User: Which surface of the bacterial XRE family transcriptional regulator does this antibody Fv cover?

Target: MSRELQNSPDILARAFGDVLRSVRKERGLSQEELGDESGYHRTYVSLLERGLKSPSLQTIFQLAHALNTPPSKLLADVEGVMREMTP

Starting design: VH: EVQLVQSGAEVKKPGESLKISCKGSGYIDDEGKMHWVRQAPGQRLEWMGSIYLDVGEPAYNQKFKDRFVFSLDTSVSTAYLQISSLKAEDTAVYYCARRFLSGFAYWGQGTTVTVSS VL: DIQMTQSPSSVSASVGDRVTITCSASQGISKYLNWYQQKPGKAPKLLIYHTSTLQSGVPSRFSGSGSGTDFTLTISSLQPEDFATYYCQYSYGRLYTFGGGTKLEIK

Advisor: It covers a helix ending in acidic D36 and E37, the stretch from G39 to Y44, and a helical face running from Q58 to H65. Every structure and outcome here is computed, not measured. Target residues have no prefix, while binder residues carry H: or L: for the heavy or light chain, each numbered sequentially. Each mutant is compared with the baseline, the best design so far.

User: What does H:D54R do?

Advisor: It comes out far behind in the prediction. H:D54, in CDR-H2, only grazes H41 and Y44, and the mutant has no reliable pose. Arginine's bulk or opposite charge may fit poorly, but such faint contacts do not settle the cause.

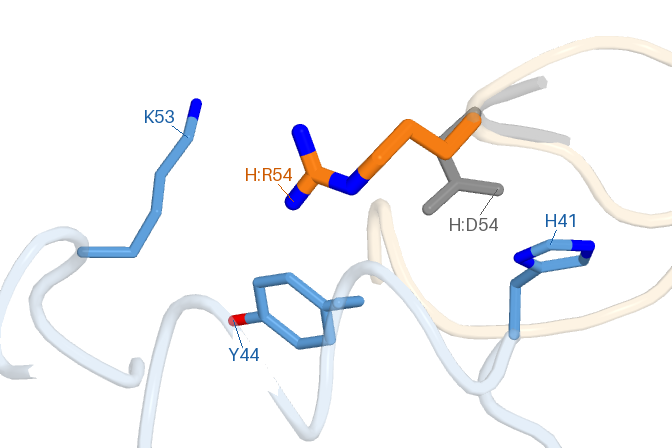
H:D54R laid onto the baseline pose near H41, Y44 and K53, with the old side chain gray, the new one orange and target residues blue. In every panel, a dashed line is a polar contact in that particular model; a bond that most other predictions lack is treated as absent in the text.

User: And H:K33Q?

Advisor: This replacement is predicted to strengthen binding and joins the baseline. In CDR-H1, the lysine rests against G39, whereas glutamine hydrogen-bonds to its backbone. Glycine leaves its backbone accessible, which plausibly suits a neutral amide. Elsewhere, H:L101 gains packing against Q62, and H:R99 loses its salt bridge with E37.

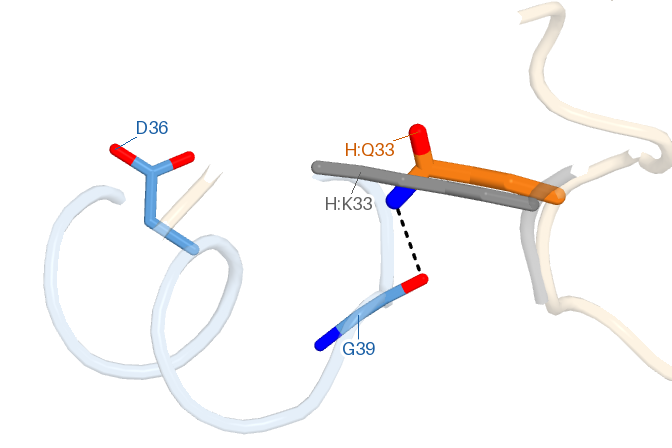
H:K33Q with target residues D36 and G39.

User: What about H:G32I, next door?

Advisor: The calculation strongly disfavors it. H:G32 lies just within reach of G39 and Y40, and with isoleucine the complex cannot be placed confidently. The loop may need glycine's flexibility or lack room for a branched side chain.

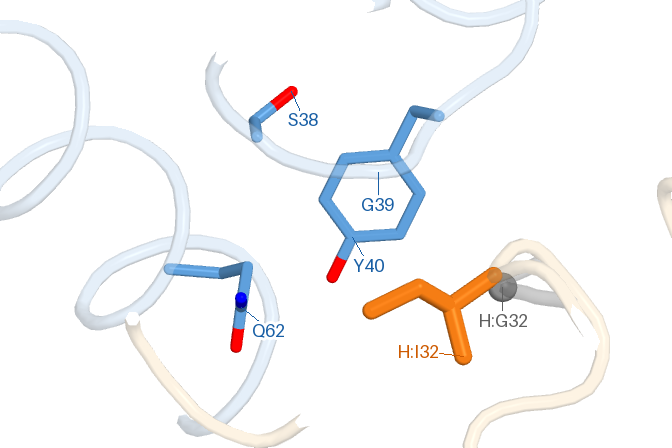
H:G32I near S38, G39, Y40 and Q62.

User: How does L:R94E fare?

Advisor: Predicted affinity is much lower. L:R94, in CDR-L3, forms a salt bridge with D36, while the mutant has no dependable pose. Glutamate would bring negative charge to an acidic patch, so repulsion is a likely reason.

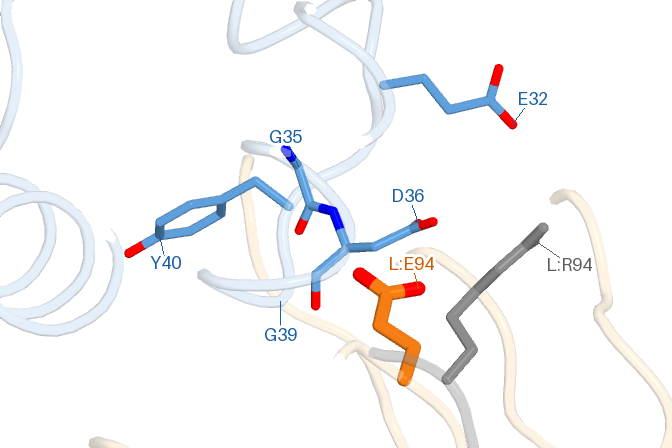
L:R94E laid onto the baseline pose, with E32, G35 and D36 among the target residues drawn.

User: What happens with H:R99S?

Advisor: It is predicted to weaken binding greatly. H:R99, in CDR-H3, hydrogen-bonds to the backbone of E37, but serine merely brushes Q58 and is presumably too short to do that job. L:Y92 also loses its packing on E37, and although L:Y32 gains packing and a hydrogen bond there, the exchange does not compensate.

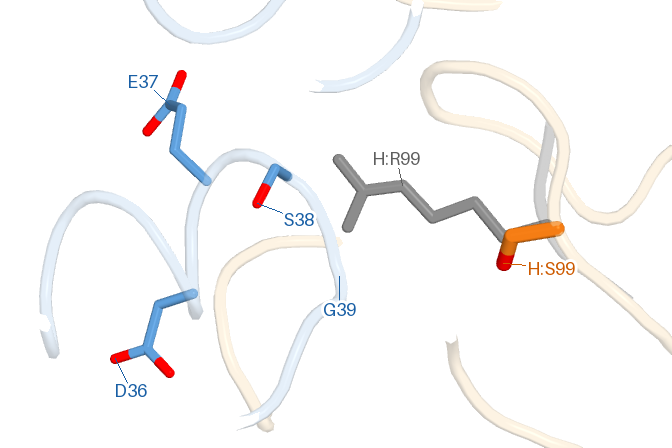
H:R99S beside D36, E37, S38 and G39.

User: And L:Y92N?

Advisor: It falls far behind in the prediction. This CDR-L3 tyrosine both lies against E37 and hydrogen-bonds to it. The mutant's placement is uncertain; asparagine is still polar but probably lacks the reach and surface of the ring.

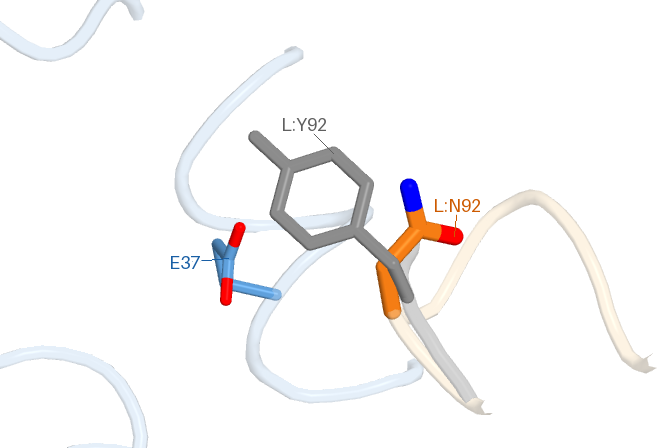
L:Y92N laid onto the baseline pose beside E37.

User: What does H:Y52S change?

Advisor: This replacement is predicted to be very harmful. H:Y52, in CDR-H2, sits against Y40 and H41, and serine yields no convincing complex. An aromatic ring suits those two ring-bearing neighbors, and removing it likely leaves a gap.

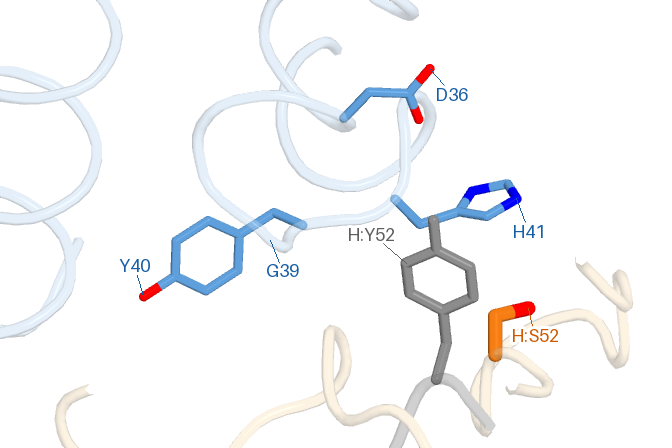
H:Y52S with D36, G39, Y40 and H41.

User: How about L:Y32V/L:R94T together?

Advisor: The pair is strongly disfavored by the calculation. In the baseline, L:Y32 of CDR-L1 hardly reaches E37, while L:R94 pairs with D36. Threonine cannot keep that salt bridge, but with two replacements and no trustworthy pose, neither takes the blame alone.

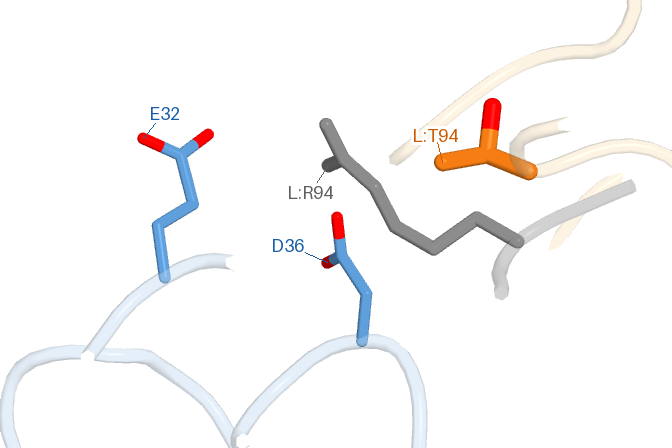
L:R94T from the double mutant, laid onto the baseline pose near E32 and D36.

User: And H:E31D/H:L101F?

Advisor: Predicted affinity drops sharply. H:E31 in CDR-H1 lies against Y40 and Y44. H:L101 in CDR-H3 nestles among F61, Q62 and H65, with its backbone hydrogen-bonded to Q62. One side chain shortens and the other grows, and the mutant has no reliable pose to show which matters.

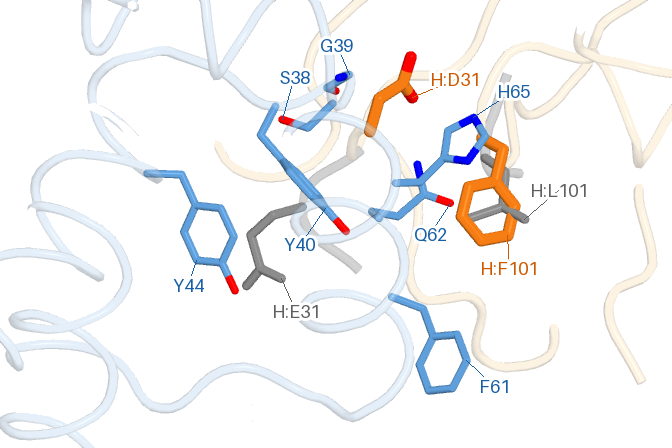
H:E31D/H:L101F laid onto the baseline pose, with target residues including Y40, Y44, F61, Q62 and H65.

User: What comes of H:Y52I/L:Y92Q?

Advisor: Binding is predicted to be far weaker. The mutant gives up one ring against Y40 and H41 and another against E37, and it cannot be positioned with confidence. A hydrophobic isoleucine and a polar glutamine apparently cannot jointly stand in for the tyrosines, though their separate effects are unknown.

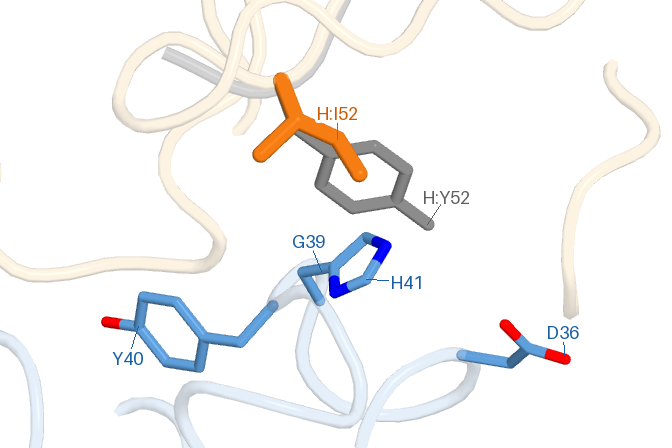
H:Y52I from the double mutant, laid onto the baseline pose near D36, G39, Y40 and H41.

User: What about H:F100A?

Advisor: The calculation disfavors it heavily. H:F100, in CDR-H3, presses against Q58, whereas alanine only skims Q62. The lost packing is the likely cost, since even a polar residue like glutamine offers a surface for a ring to cover.

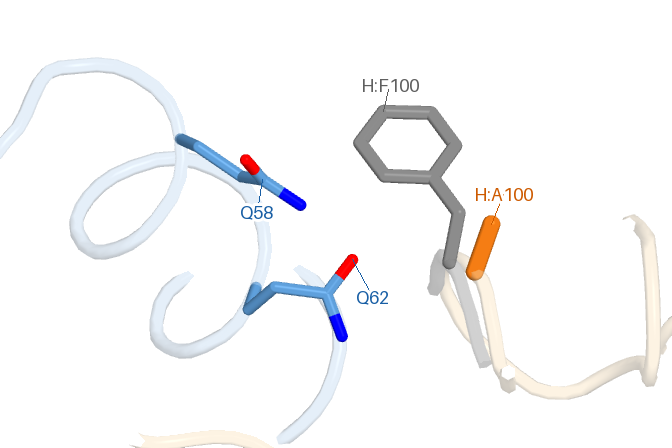
H:F100A with Q58 and Q62.

User: How does L:Y32R do?

Advisor: It comes out ahead in the prediction and is carried forward with H:K33Q. Where tyrosine scarcely meets E37, arginine forms a salt bridge, and the backbone of L:G93 gains a hydrogen bond to that of D36. A long, positive side chain seems well matched to this acidic helix end.

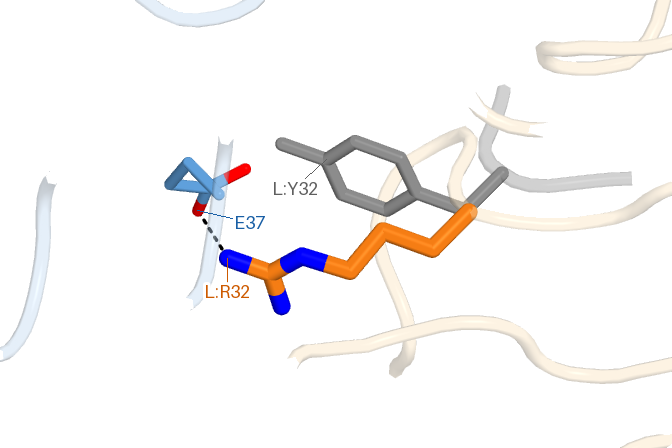
L:Y32R beside E37.

User: And H:L101G/L:Y49R?

Advisor: Together they are predicted to be very harmful. Glycine removes the side chain that meets F61, Q62 and H65, while arginine replaces a framework tyrosine lying against H65. No dependable pose remains. Stripping the packing from this helix could explain it, but neither replacement is isolated.

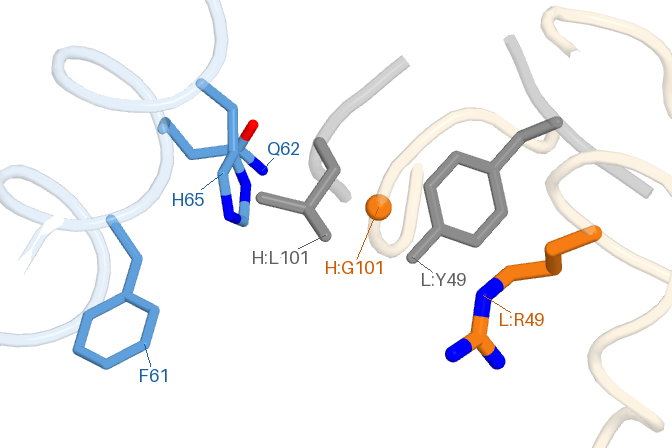
H:L101G/L:Y49R near F61, Q62 and H65.

User: What does H:E31D/H:Q33P give?

Advisor: Much lower predicted affinity. Aspartate keeps contact with Y44 and adds a hydrogen bond to it, but leaves Y40. Proline loses the glutamine's bond to the G39 backbone. H:D29 also stops packing against Y40, and H:S102 loses a hydrogen bond to H65, although H:R99 gains a backbone bond to Q58. A looser hold on the G39 and Y40 loop is a plausible cause.

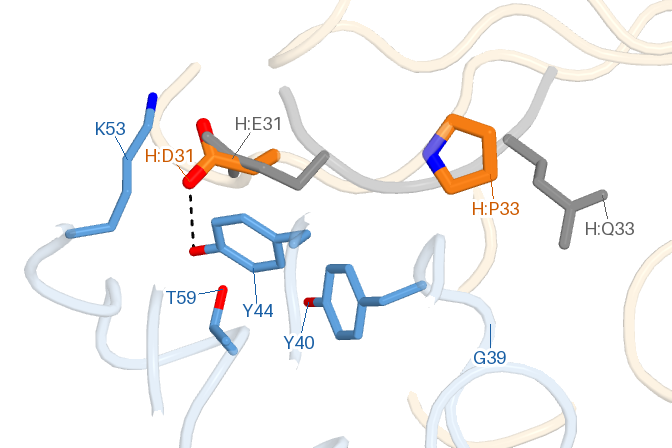
H:E31D/H:Q33P with G39, Y40, Y44, K53 and T59.

User: And H:L101F/H:S102T?

Advisor: This CDR-H3 pair is favored by the calculation and enters the baseline. Phenylalanine keeps leucine's contacts with F61, Q62 and H65, including the backbone bond. Threonine loses serine's hydrogen bond to H65, and the packing of H:D29 on Y40 and L:Y49 on H65 also goes. The contacts alone do not explain the gain. The larger ring may cover the helix better, but the credit belongs to the pair.

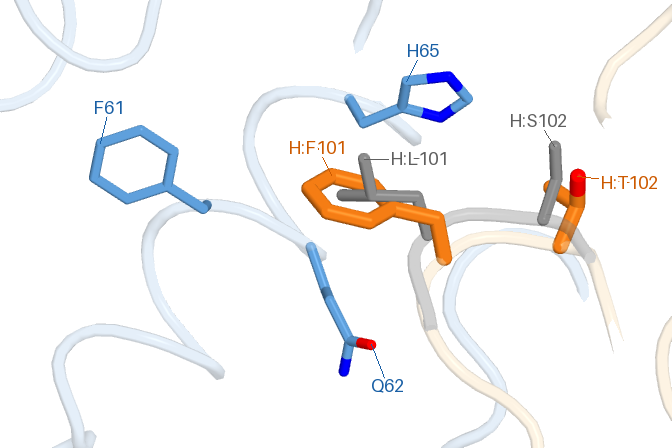
H:L101F/H:S102T beside F61, Q62 and H65.

User: What about L:H50T?

Advisor: It is predicted to be harmless, with no clear gain, so the baseline keeps L:H50. Histidine and threonine both rest against H65 from this CDR-L2 position, suggesting that the contact does not require a ring.

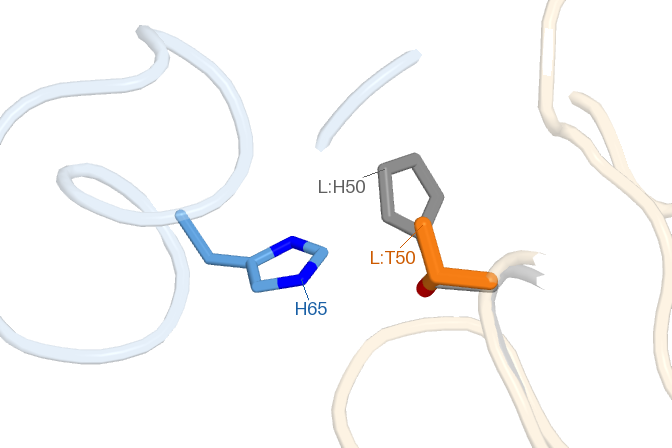
L:H50T next to H65.

User: Which design is best overall?

Advisor: The one carrying H:K33Q/H:L101F/H:S102T/L:Y32R. It comes out far ahead of the start in the prediction, with a confidently modelled interface.

Its sequence: VH: EVQLVQSGAEVKKPGESLKISCKGSGYIDDEGQMHWVRQAPGQRLEWMGSIYLDVGEPAYNQKFKDRFVFSLDTSVSTAYLQISSLKAEDTAVYYCARRFFTGFAYWGQGTTVTVSS VL: DIQMTQSPSSVSASVGDRVTITCSASQGISKRLNWYQQKPGKAPKLLIYHTSTLQSGVPSRFSGSGSGTDFTLTISSLQPEDFATYYCQYSYGRLYTFGGGTKLEIK

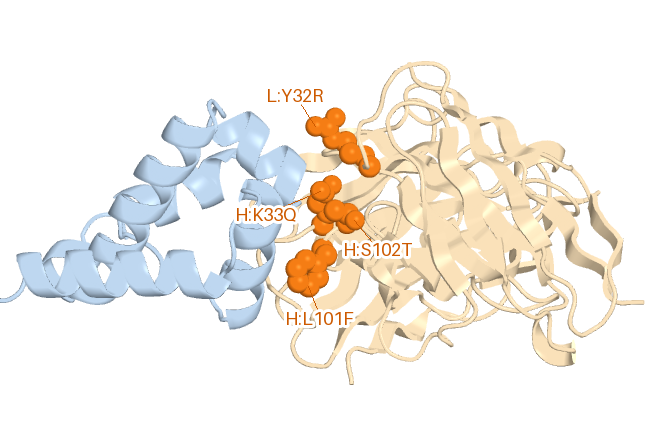
The whole final complex, with the target pale blue, the binder pale orange and side chains that differ from the start as orange spheres.

User: So what does this target want from a binder?

Advisor: Around acidic D36 and E37, the predictions favor arginines at L:32, L:94 and H:99, with tyrosine at L:92. In the final model, L:R94 hydrogen-bonds to H41 instead of pairing with D36, so its partner can vary.

From G39 to Y44, they favor glutamine at H:33 for the backbone bond, an aromatic ring at H:52 and glycine at H:32. Glutamate is the safer choice at H:31, since both mutants with aspartate fall behind, though neither isolates it. H:D29, H:V55 and H:E57 also contact this stretch but are untested.

Along Q58 to H65, they favor large hydrophobic side chains at H:100 and H:101, with H:F101 accompanied by H:T102, while L:50 accepts histidine or threonine. They disfavor negative charge at L:94, isoleucine at H:32, arginine at H:54, and small replacements for H:R99 or the rings at H:52, H:100 and L:92.